Redesigning a nanobody against a Bacteroidota transposase, mutation by mutation

The target is a transposase from Bacteroidota, possibly just one domain of it, and the binder is a nanobody. Residues in both are numbered sequentially along the chains shown here.

Target sequence: MIGSNTRVCIYPKDVQRITGKTYRQARLYLNKVKDNLNKEPHQLISIEEFCGYSGLQMEHVLRCIVG

Starting nanobody: DVQLVESGGGLVQAGGSLRVSCAASGRTDSVDVFGWFRQAPGKEREFVAAINAFTDVTYYADSVKGRFTISRDSAKNTVYLQMNSLKPEDTAVYYCAAGLKFSRGTVPPPEKYNYWGQGTQVTVSS

Structure prediction before any mutation:
């Protein structure tokens, strides 16, 4: 896995790992989050933004994200 | 559209328990949040509990914390409210609600929920 410095952003694979949902479900959910935040399709979602929308605790999410 | 049907209401003695259910149908994949609200005669509808439809994170009004539990069975498209240690002041019509958009940072107020059930009466006798 590429150990990128995208630790501030969340991707479908991360959401899948956190929630146990399928990749498709995770991608669709993140698209919904983007729409709520008025972002363009190519823009990224921060971990903070994801936590705020989903209600998940930042500490829990950070423990599930791998680099 | 989403359709919501509550069931399981009834008469129960104070200190008792009751579980109400909400069967969801239609375009339930669009739902972001399910909520339970209640309304006693002459009062405004008040928030009881909510659950995020994707993460299952739960939220409770202070008046019910520790006594009520919201949960869901996604396979059955059903949302539950387990009510324990019931008090006469819990007497109300309980409504299931579904919202298409979960507002950041707070449980959505009633006007933000797009779909509502018909309600089920819960009566707690003293």
């Amino acid at each position: 896995m590429i150990g990128s410095n995208t630790r501030v952003c969340i991707y479908p694979k991360d959401v899948q790992r956190i929630t146990g949902k399928t990749y498709r479900q995770a991608r669709l959910y993140l698209n919904k989050v983007k729409d709520n935040l008025n972002k363009e399709p190519h823009q990224l979602i921060s971990i903070e933004e994801f936590c705020g929308y989903s209600g998940l605790q930042m500490e829990h999410v950070l423990r599930c994200i791998v680099g | 559209d989403v359709q919501l049907v509550e069931s399981g209401g009834g008469l129960v003695q104070a200190g008792g328990s009751l579980r109400v259910s909400c069967a969801a149908s239609g375009r339930t994949d669009s739902v972001d949040v399910f909520g339970w609200f209640r309304q006693a005669p002459g009062k405004e509808r008040e928030f009881v509990a909510a659950i995020n439809a994707f993460t299952d994170v739960t939220y409770y009004a202070d008046s019910v914390k520790g006594r009520f539990t919201i949960s869901r069975d996604s396979a059955k498209n059903t949302v539950y409210l387990q009510m324990n240690s019931l008090k006469p002041e819990d007497t109300a019509v309980y409504y299931c609600a579904a919202g298409l958009k979960f507002s950041r940072g707070t449980v959505p107020p009633p006007e933000k929920y797009n779909y509502w059930g018909q309600g089920t009466q819960v009566t707690v006798s003293s």

All the structures described here are computer models, and whether each change helped or hurt binding was likewise computed, never tested by experiment.

The first candidate carried F54Y in CDR2 and R104Y in CDR3. The calculation rated it about level with the starting design, which stayed the parent. In that parent, the binder's F54 lay against V15, T19, K21 and Y29 of the target, while R104 rested on the target's G52. Y54 kept most of its contacts, losing only T19, and Y104 reached E49 and Y53 as well as G52. Tyrosine is aromatic like phenylalanine, which may be why the swap at 54 was tolerated.

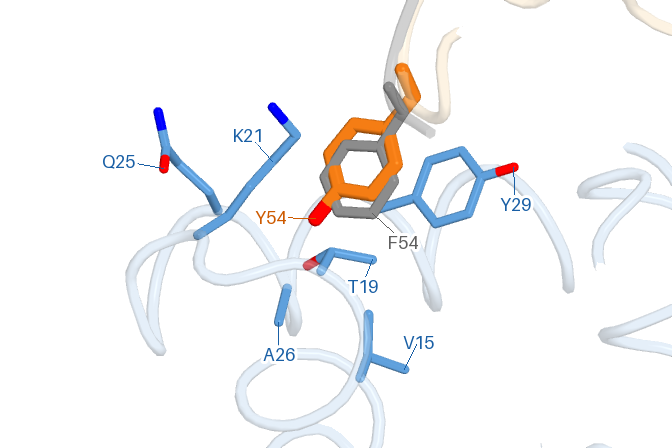
Close-up of F54Y, with the old side chain in gray, the new one in orange and the target's residues, including V15, K21 and Y29, in blue. Only one of the repeated predictions is pictured each time, with dashes for its possible hydrogen bonds; only those that persist from model to model count as bonds in the text.

Next came D32N in CDR1 together with F54A in CDR2. The pair was disfavored by the calculation, and the parent was kept. The binder's D32 had made a salt bridge with the target's K32 and a hydrogen bond to its Y53, and F54 filled the same patch as before. No trustworthy pose came out for this candidate, so its contacts are unknown. A plausible reading is that both changes cost something: asparagine has no charge to pair with a lysine, and alanine is far smaller than phenylalanine. The two effects cannot be separated here.

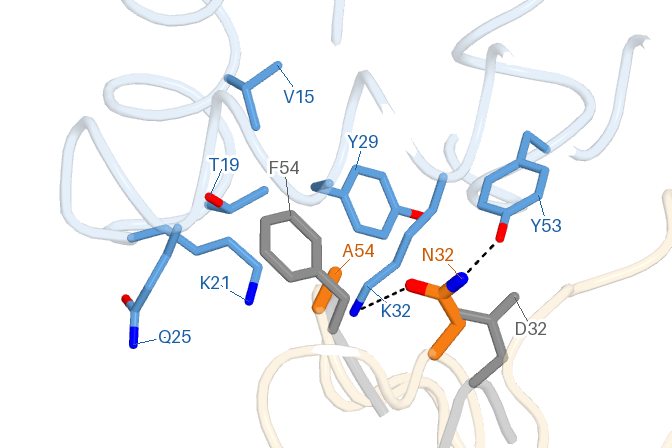
Close-up of F54A and D32N, drawn with target residues including V15, Y29, K32 and Y53.

Position 54 changed again in the following candidate, to glutamate (F54E), alongside G105D in CDR3. Predicted affinity was lower, and the parent did not change. F54 was still the residue lying across V15, T19, K21 and Y29 of the target, whereas the binder's G105 only grazed the target's G52. The model again gave no dependable pose. Glutamate could in principle attract the target's K21, but it is a poor stand-in for a large aromatic ring beside V15 and Y29, which may explain part of the loss. G105D may have contributed too.

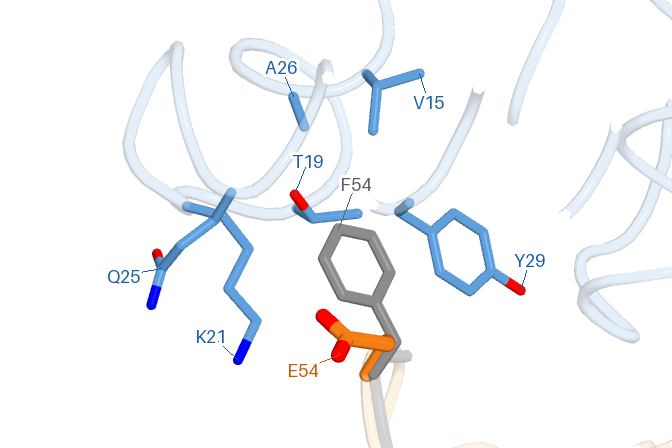
Close-up of F54E, with the variant laid onto the earlier design's pose, near target residues including V15, K21 and Y29.

K101H and F102I, neighbors in CDR3, were then tried together. The calculation saw no real difference, so the parent carried on. K101 had rested on the target's N36, and F102 on its Y53. H101 touched N36 and Y53 only lightly, while I102 still packed against Y53. Isoleucine is hydrophobic, as phenylalanine is, and that probably let it keep this contact.

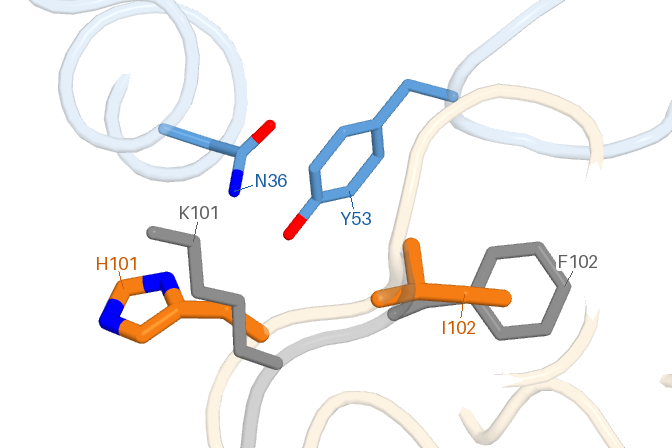
Close-up of F102I and K101H, drawn with the target's N36 and Y53.

The next candidate combined N52I in CDR2 with S103V in CDR3. It was strongly favored by the calculation and became the new parent. On paper, N52I gave something up, because the N52 side chain had hydrogen-bonded to the backbone of the target's S54. I52 merely brushed Y53 and S54, and V103 brushed Y53, where S103 had made no steady contact. Other parts of the interface shifted: the backbone of F54 gained a hydrogen bond to the target's K21, T55 packed against S54, and F102 reached Y29. In exchange, D32 lost its hydrogen bond to Y53 and K101 its contact with N36. Two more hydrophobic side chains near Y53 may suit this surface better, though the pair was not tested separately.

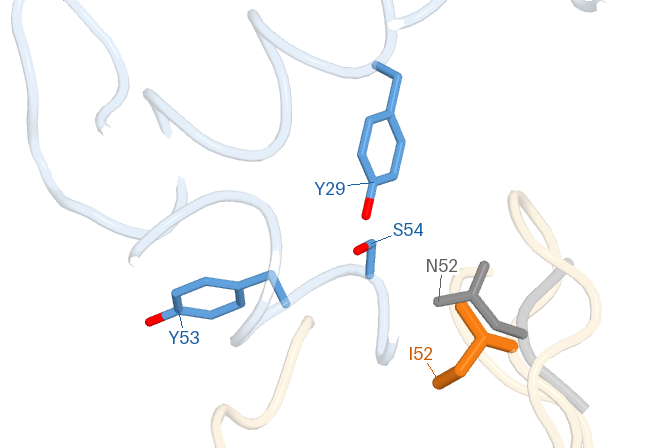
Close-up of N52I, drawn with the target's Y29, Y53 and S54.

On this new parent, V57E in CDR2 was paired with R104H in CDR3. Predicted affinity was much lower, and the candidate was dropped. The binder's V57 had packed against the target's G55, and R104 against G52 and Y53. No reliable pose was produced, so what replaced those contacts is not known. One likely cost is putting a charged glutamate where a small hydrophobic valine had packed, but the change at 104 may matter just as much.

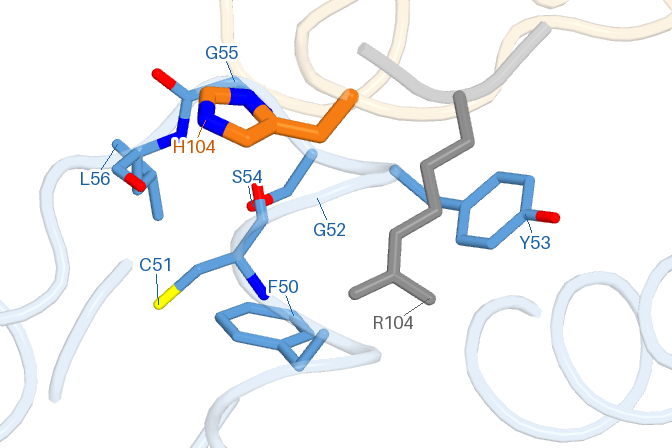
Close-up of R104H, with the variant laid onto the earlier design's pose, near target residues including G52 and Y53.

F54Y then returned, this time with G105L in CDR3. The calculation strongly disfavored the pair, and the parent stayed in place. F54 now packed on V15, K21, Q25 and Y29 of the target, and its backbone hydrogen-bonded to K21. G105 still only skimmed G52. The pose for this candidate could not be trusted. Since F54Y had been tolerated earlier, in a different parent and with a different partner, suspicion falls on G105L, which puts a bulky side chain where there had been none. That remains an inference, not an isolated result.

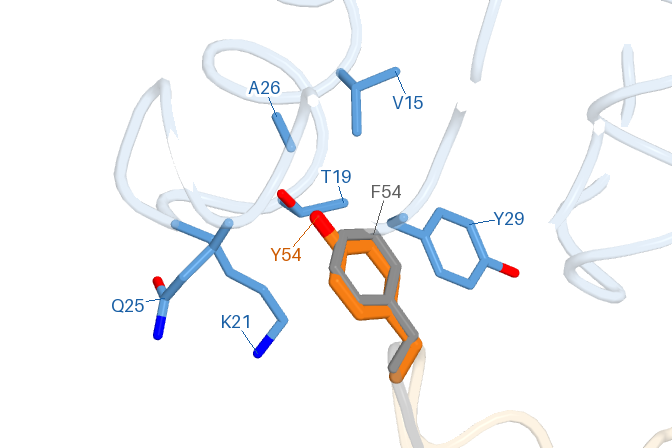
Close-up of F54Y, drawn with target residues including V15, K21, Q25 and Y29.

Y59E in CDR2 and F102I in CDR3 made up the next candidate. Its predicted affinity was essentially unchanged, so the parent was retained. Y59 had barely touched the target's G55, and E59 made no steady contact at all. F102 had packed on Y29, K32, V33, N36 and Y53, with a backbone hydrogen bond to N36. I102 kept all of that except the contact with K32. The hydrogen bond from the F54 backbone to K21 disappeared as well. Once more, isoleucine seemed hydrophobic enough to do most of phenylalanine's work at 102.

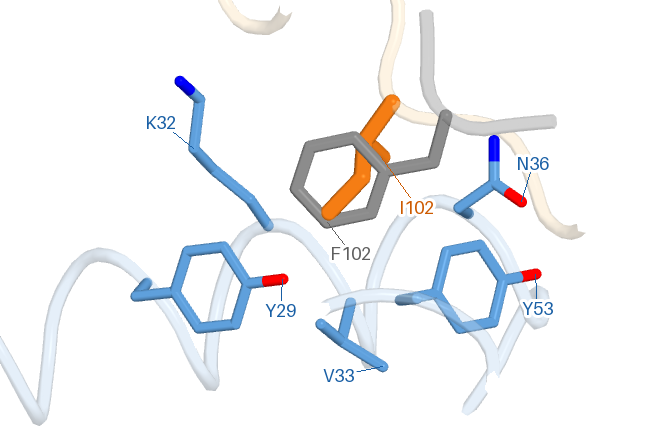
Close-up of F102I, drawn with the target's Y29, K32, V33, N36 and Y53.

Two CDR1 mutations followed, D29E and V31Q. They were disfavored by the calculation, and the parent was kept. Both original residues had only light contact with the target's K32, and so did both replacements. The visible change was in CDR3, where F102 lost its packing on Y29, K32 and V33 of the target. That loss may account for the result, although the contacts do not show how CDR1 caused it.

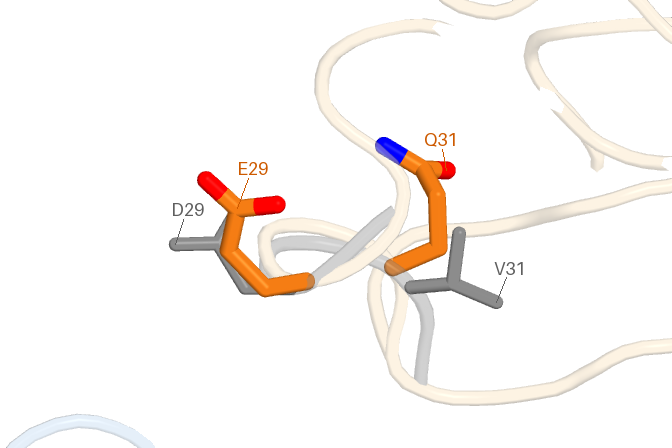
Close-up of D29E and V31Q, with no target residue close enough to be drawn.

Attention returned to CDR3 with K101I and F102L. Predicted affinity was higher, and this candidate became the parent. K101 had only just touched the target's N36, and I101 made no steady contact. L102 packed on the same five residues as F102 had, namely Y29, K32, V33, N36 and Y53, though the backbone hydrogen bond to N36 was gone. A possible reason is that losing the lysine removed a positive charge from a region that already holds the target's K32. The two mutations were not tried apart.

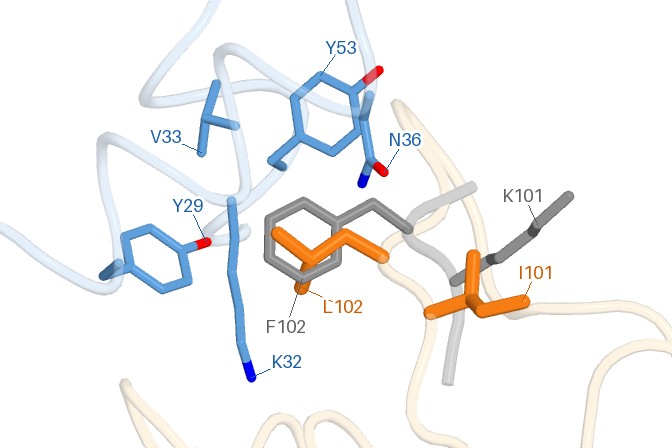
Close-up of F102L and K101I, drawn with the target's Y29, K32, V33, N36 and Y53.

D32N in CDR1 was tested again, now with R104L in CDR3. The calculation disfavored the pair, leaving the parent as it was. D32 had been only lightly in touch with the target's K32, and N32 actually gained a hydrogen bond to it. R104 had packed on E49, G52 and Y53, while L104 kept G52 and Y53 but lost E49. V57 also lost its contact with L56. Leucine cannot offer the acidic E49 a positive charge, which may be part of the cost.

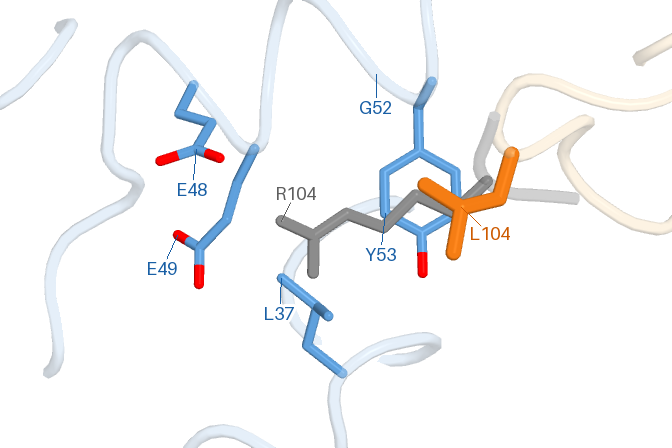
Close-up of R104L, drawn with target residues including E49, G52 and Y53.

The following candidate paired V103T with R104K, both in CDR3. Predicted affinity was lower, and the parent held its place. V103 had lightly touched G52 and Y53 of the target, and T103 touched only G52. K104 kept the positive charge of arginine but packed on G52 alone, without E49 or Y53. A backbone-to-backbone hydrogen bond between the binder's G105 and the target's G52 was lost too. Charge alone, it seems, did not replace what arginine was doing.

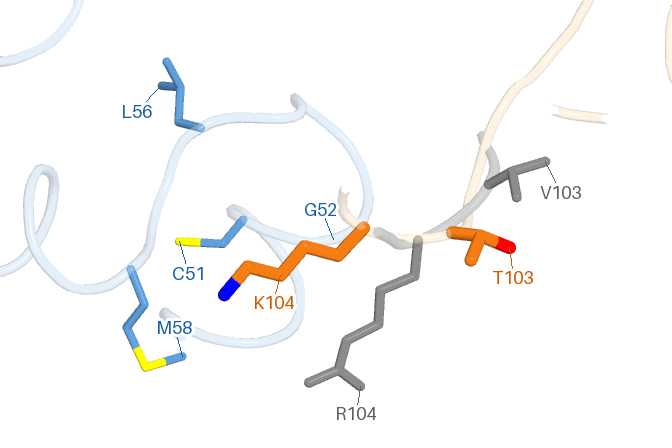
Close-up of R104K and V103T, with the old binder laid onto the new pose, near the target's C51, G52, L56 and M58.

F34Y in CDR1 and P109L in CDR3 came next. The pair was favored by the calculation and became the parent. Neither position made steady contact with the target, before or after. The interface rearranged all the same: the backbone of D29 gained a hydrogen bond to the target's K32, and I101 packed on Y29 and K32, while L102 let go of those two residues and V57 of L56. Any benefit is presumably indirect, through the nanobody's own shape, and the contacts do not explain it further.

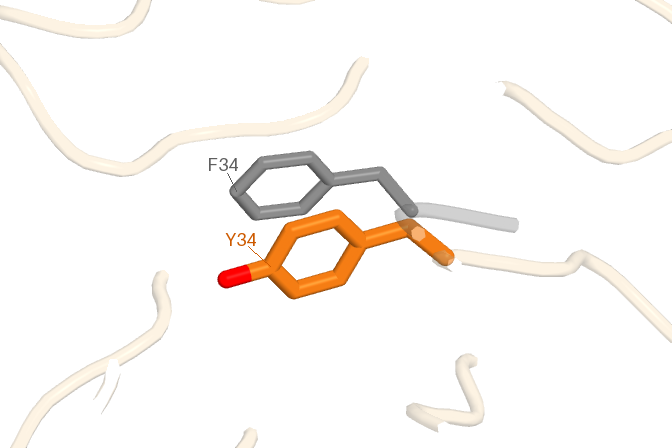
Close-up of F34Y, with no target residue close enough to be drawn.

D32L in CDR1 was then combined with T55I in CDR2. Predicted affinity fell sharply, and the parent remained. D32 by now only brushed the target's Y29. T55 was busier: its side chain hydrogen-bonded to the backbone of S54, and it packed on S54 and L56. The candidate's pose was too uncertain to read. Isoleucine has no side-chain group that can hydrogen-bond, so losing the link to S54 is a reasonable suspect, with D32L as a possible accomplice.

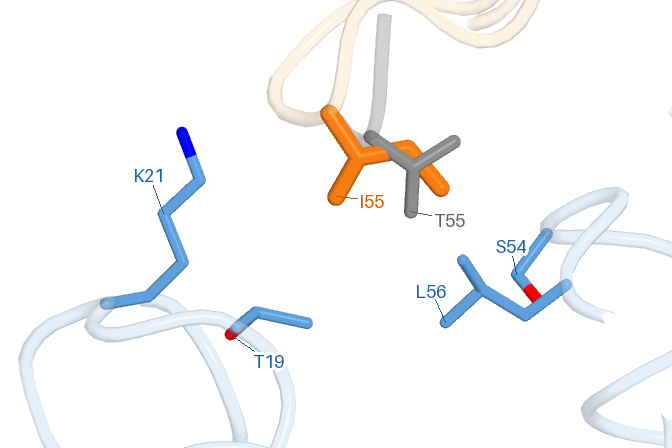
Close-up of T55I, with the variant laid onto the earlier design's pose, near the target's T19, K21, S54 and L56.

I101K and L102G were tried as a pair in CDR3. The calculation strongly disfavored them, and the parent was unchanged. I101 had come to pack on Y29, K32, V33, N36 and Y53 of the target, with L102 only skimming G52 and Y53. K101 held on to N36 alone, and V103 lost G52. There were gains: D32 regained a salt bridge with the target's K32 and a hydrogen bond to Y53, and the S30 backbone hydrogen-bonded to K32. These polar contacts evidently did not make up for the lost hydrophobic packing.

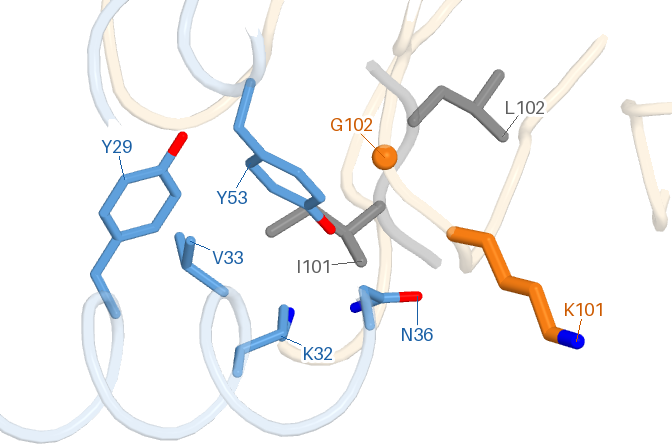
Close-up of I101K and L102G, drawn with the target's Y29, K32, V33, N36 and Y53.

Another candidate brought F54M in CDR2 and R104N in CDR3. It was disfavored by the calculation, and the parent stood. M54 packed on K21, A26 and Y29 of the target, but it lost V15, Q25 and the backbone hydrogen bond to K21 that F54 had made. In this parent the R104 side chain hydrogen-bonded to the backbone of C51, G55 and L56. N104 made none of those bonds, keeping only the backbone-to-backbone one with G52 and some packing there. Asparagine's shorter side chain may simply reach less far.

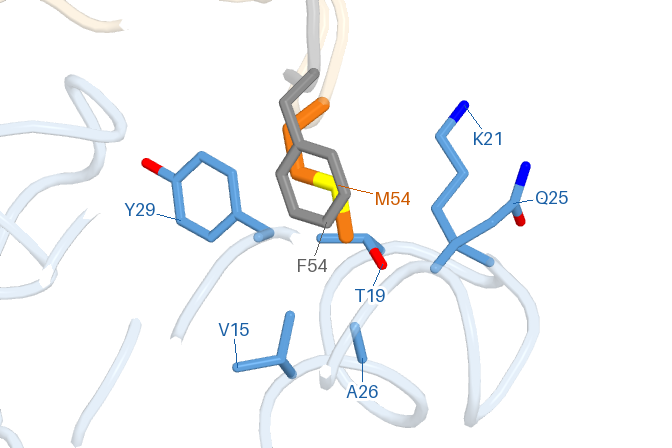
Close-up of F54M, drawn with target residues including V15, K21, A26 and Y29.

V103T appeared once more, with R104E beside it. Predicted affinity was lower, so the parent was not replaced. T103 packed on G52 and Y53 of the target just as V103 had. E104, by contrast, barely touched G52 and lost every hydrogen bond R104 had made, including the backbone one. That points to position 104 as the likelier source of the loss, though the pair was not split.

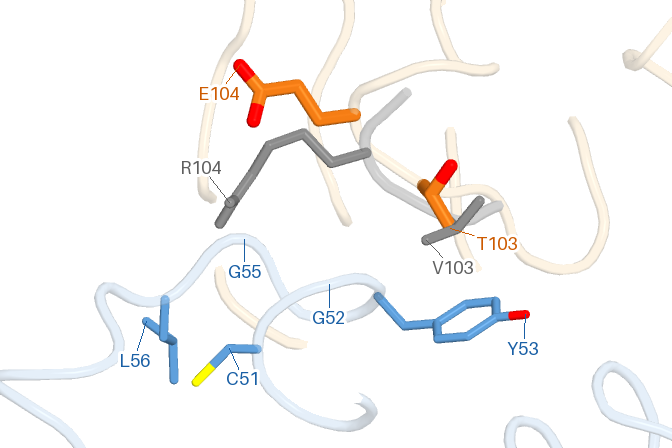
Close-up of R104E and V103T, drawn with the target's C51, G52, Y53, G55 and L56.

The best design overall was therefore the parent that emerged from F34Y and P109L, which also carried N52I, S103V, K101I and F102L. Its predicted affinity was much higher than that of the starting nanobody, and its modelled interface was a confident one.

Final nanobody: DVQLVESGGGLVQAGGSLRVSCAASGRTDSVDVYGWFRQAPGKEREFVAAIIAFTDVTYYADSVKGRFTISRDSAKNTVYLQMNSLKPEDTAVYYCAAGLILVRGTVPLPEKYNYWGQGTQVTVSS

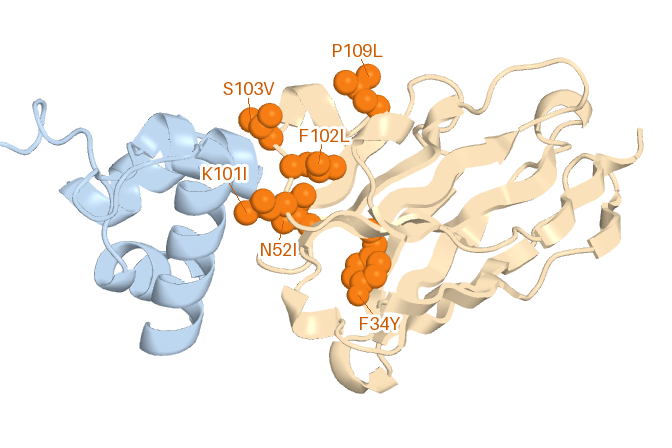
The whole final complex, with the target in pale blue, the binder in pale orange and the side chains that differ from the start shown as orange spheres.

What does this target want from a binder? The predictions favor a hydrophobic CDR3 tip set against Y29, K32, V33, N36 and Y53 of the target. Isoleucine at 101 fills that role in the final design, and going back to lysine, together with L102G, was costly. Position 102 looked more flexible, accepting phenylalanine, isoleucine or leucine.

At 54, the predictions favor a large aromatic side chain over V15, K21, Q25 and Y29. Alanine, glutamate and methionine all appeared in losing pairs, and tyrosine gave mixed results depending on its company. Arginine at 104 is best left alone in the later designs: histidine, leucine, lysine, asparagine and glutamate all came with losses, though always beside another mutation, and only tyrosine in the starting design broke even. Its side chain is modelled bonding to the backbone of C51, G55 and L56.

Threonine at 55 suits the backbone of S54, and a small hydrophobic valine at 57 suits G55, each judged from a single paired trial. Isoleucine at 52 and valine at 103 arrived together in a strongly favored pair, so their separate worth is unknown. Glycine at 105 seems worth keeping, since both aspartate and leucine there came with losses. The things to avoid, on these predictions, are charged side chains at 54 and 57, a lysine at 101, and trading hydrophobic packing for a few extra polar contacts.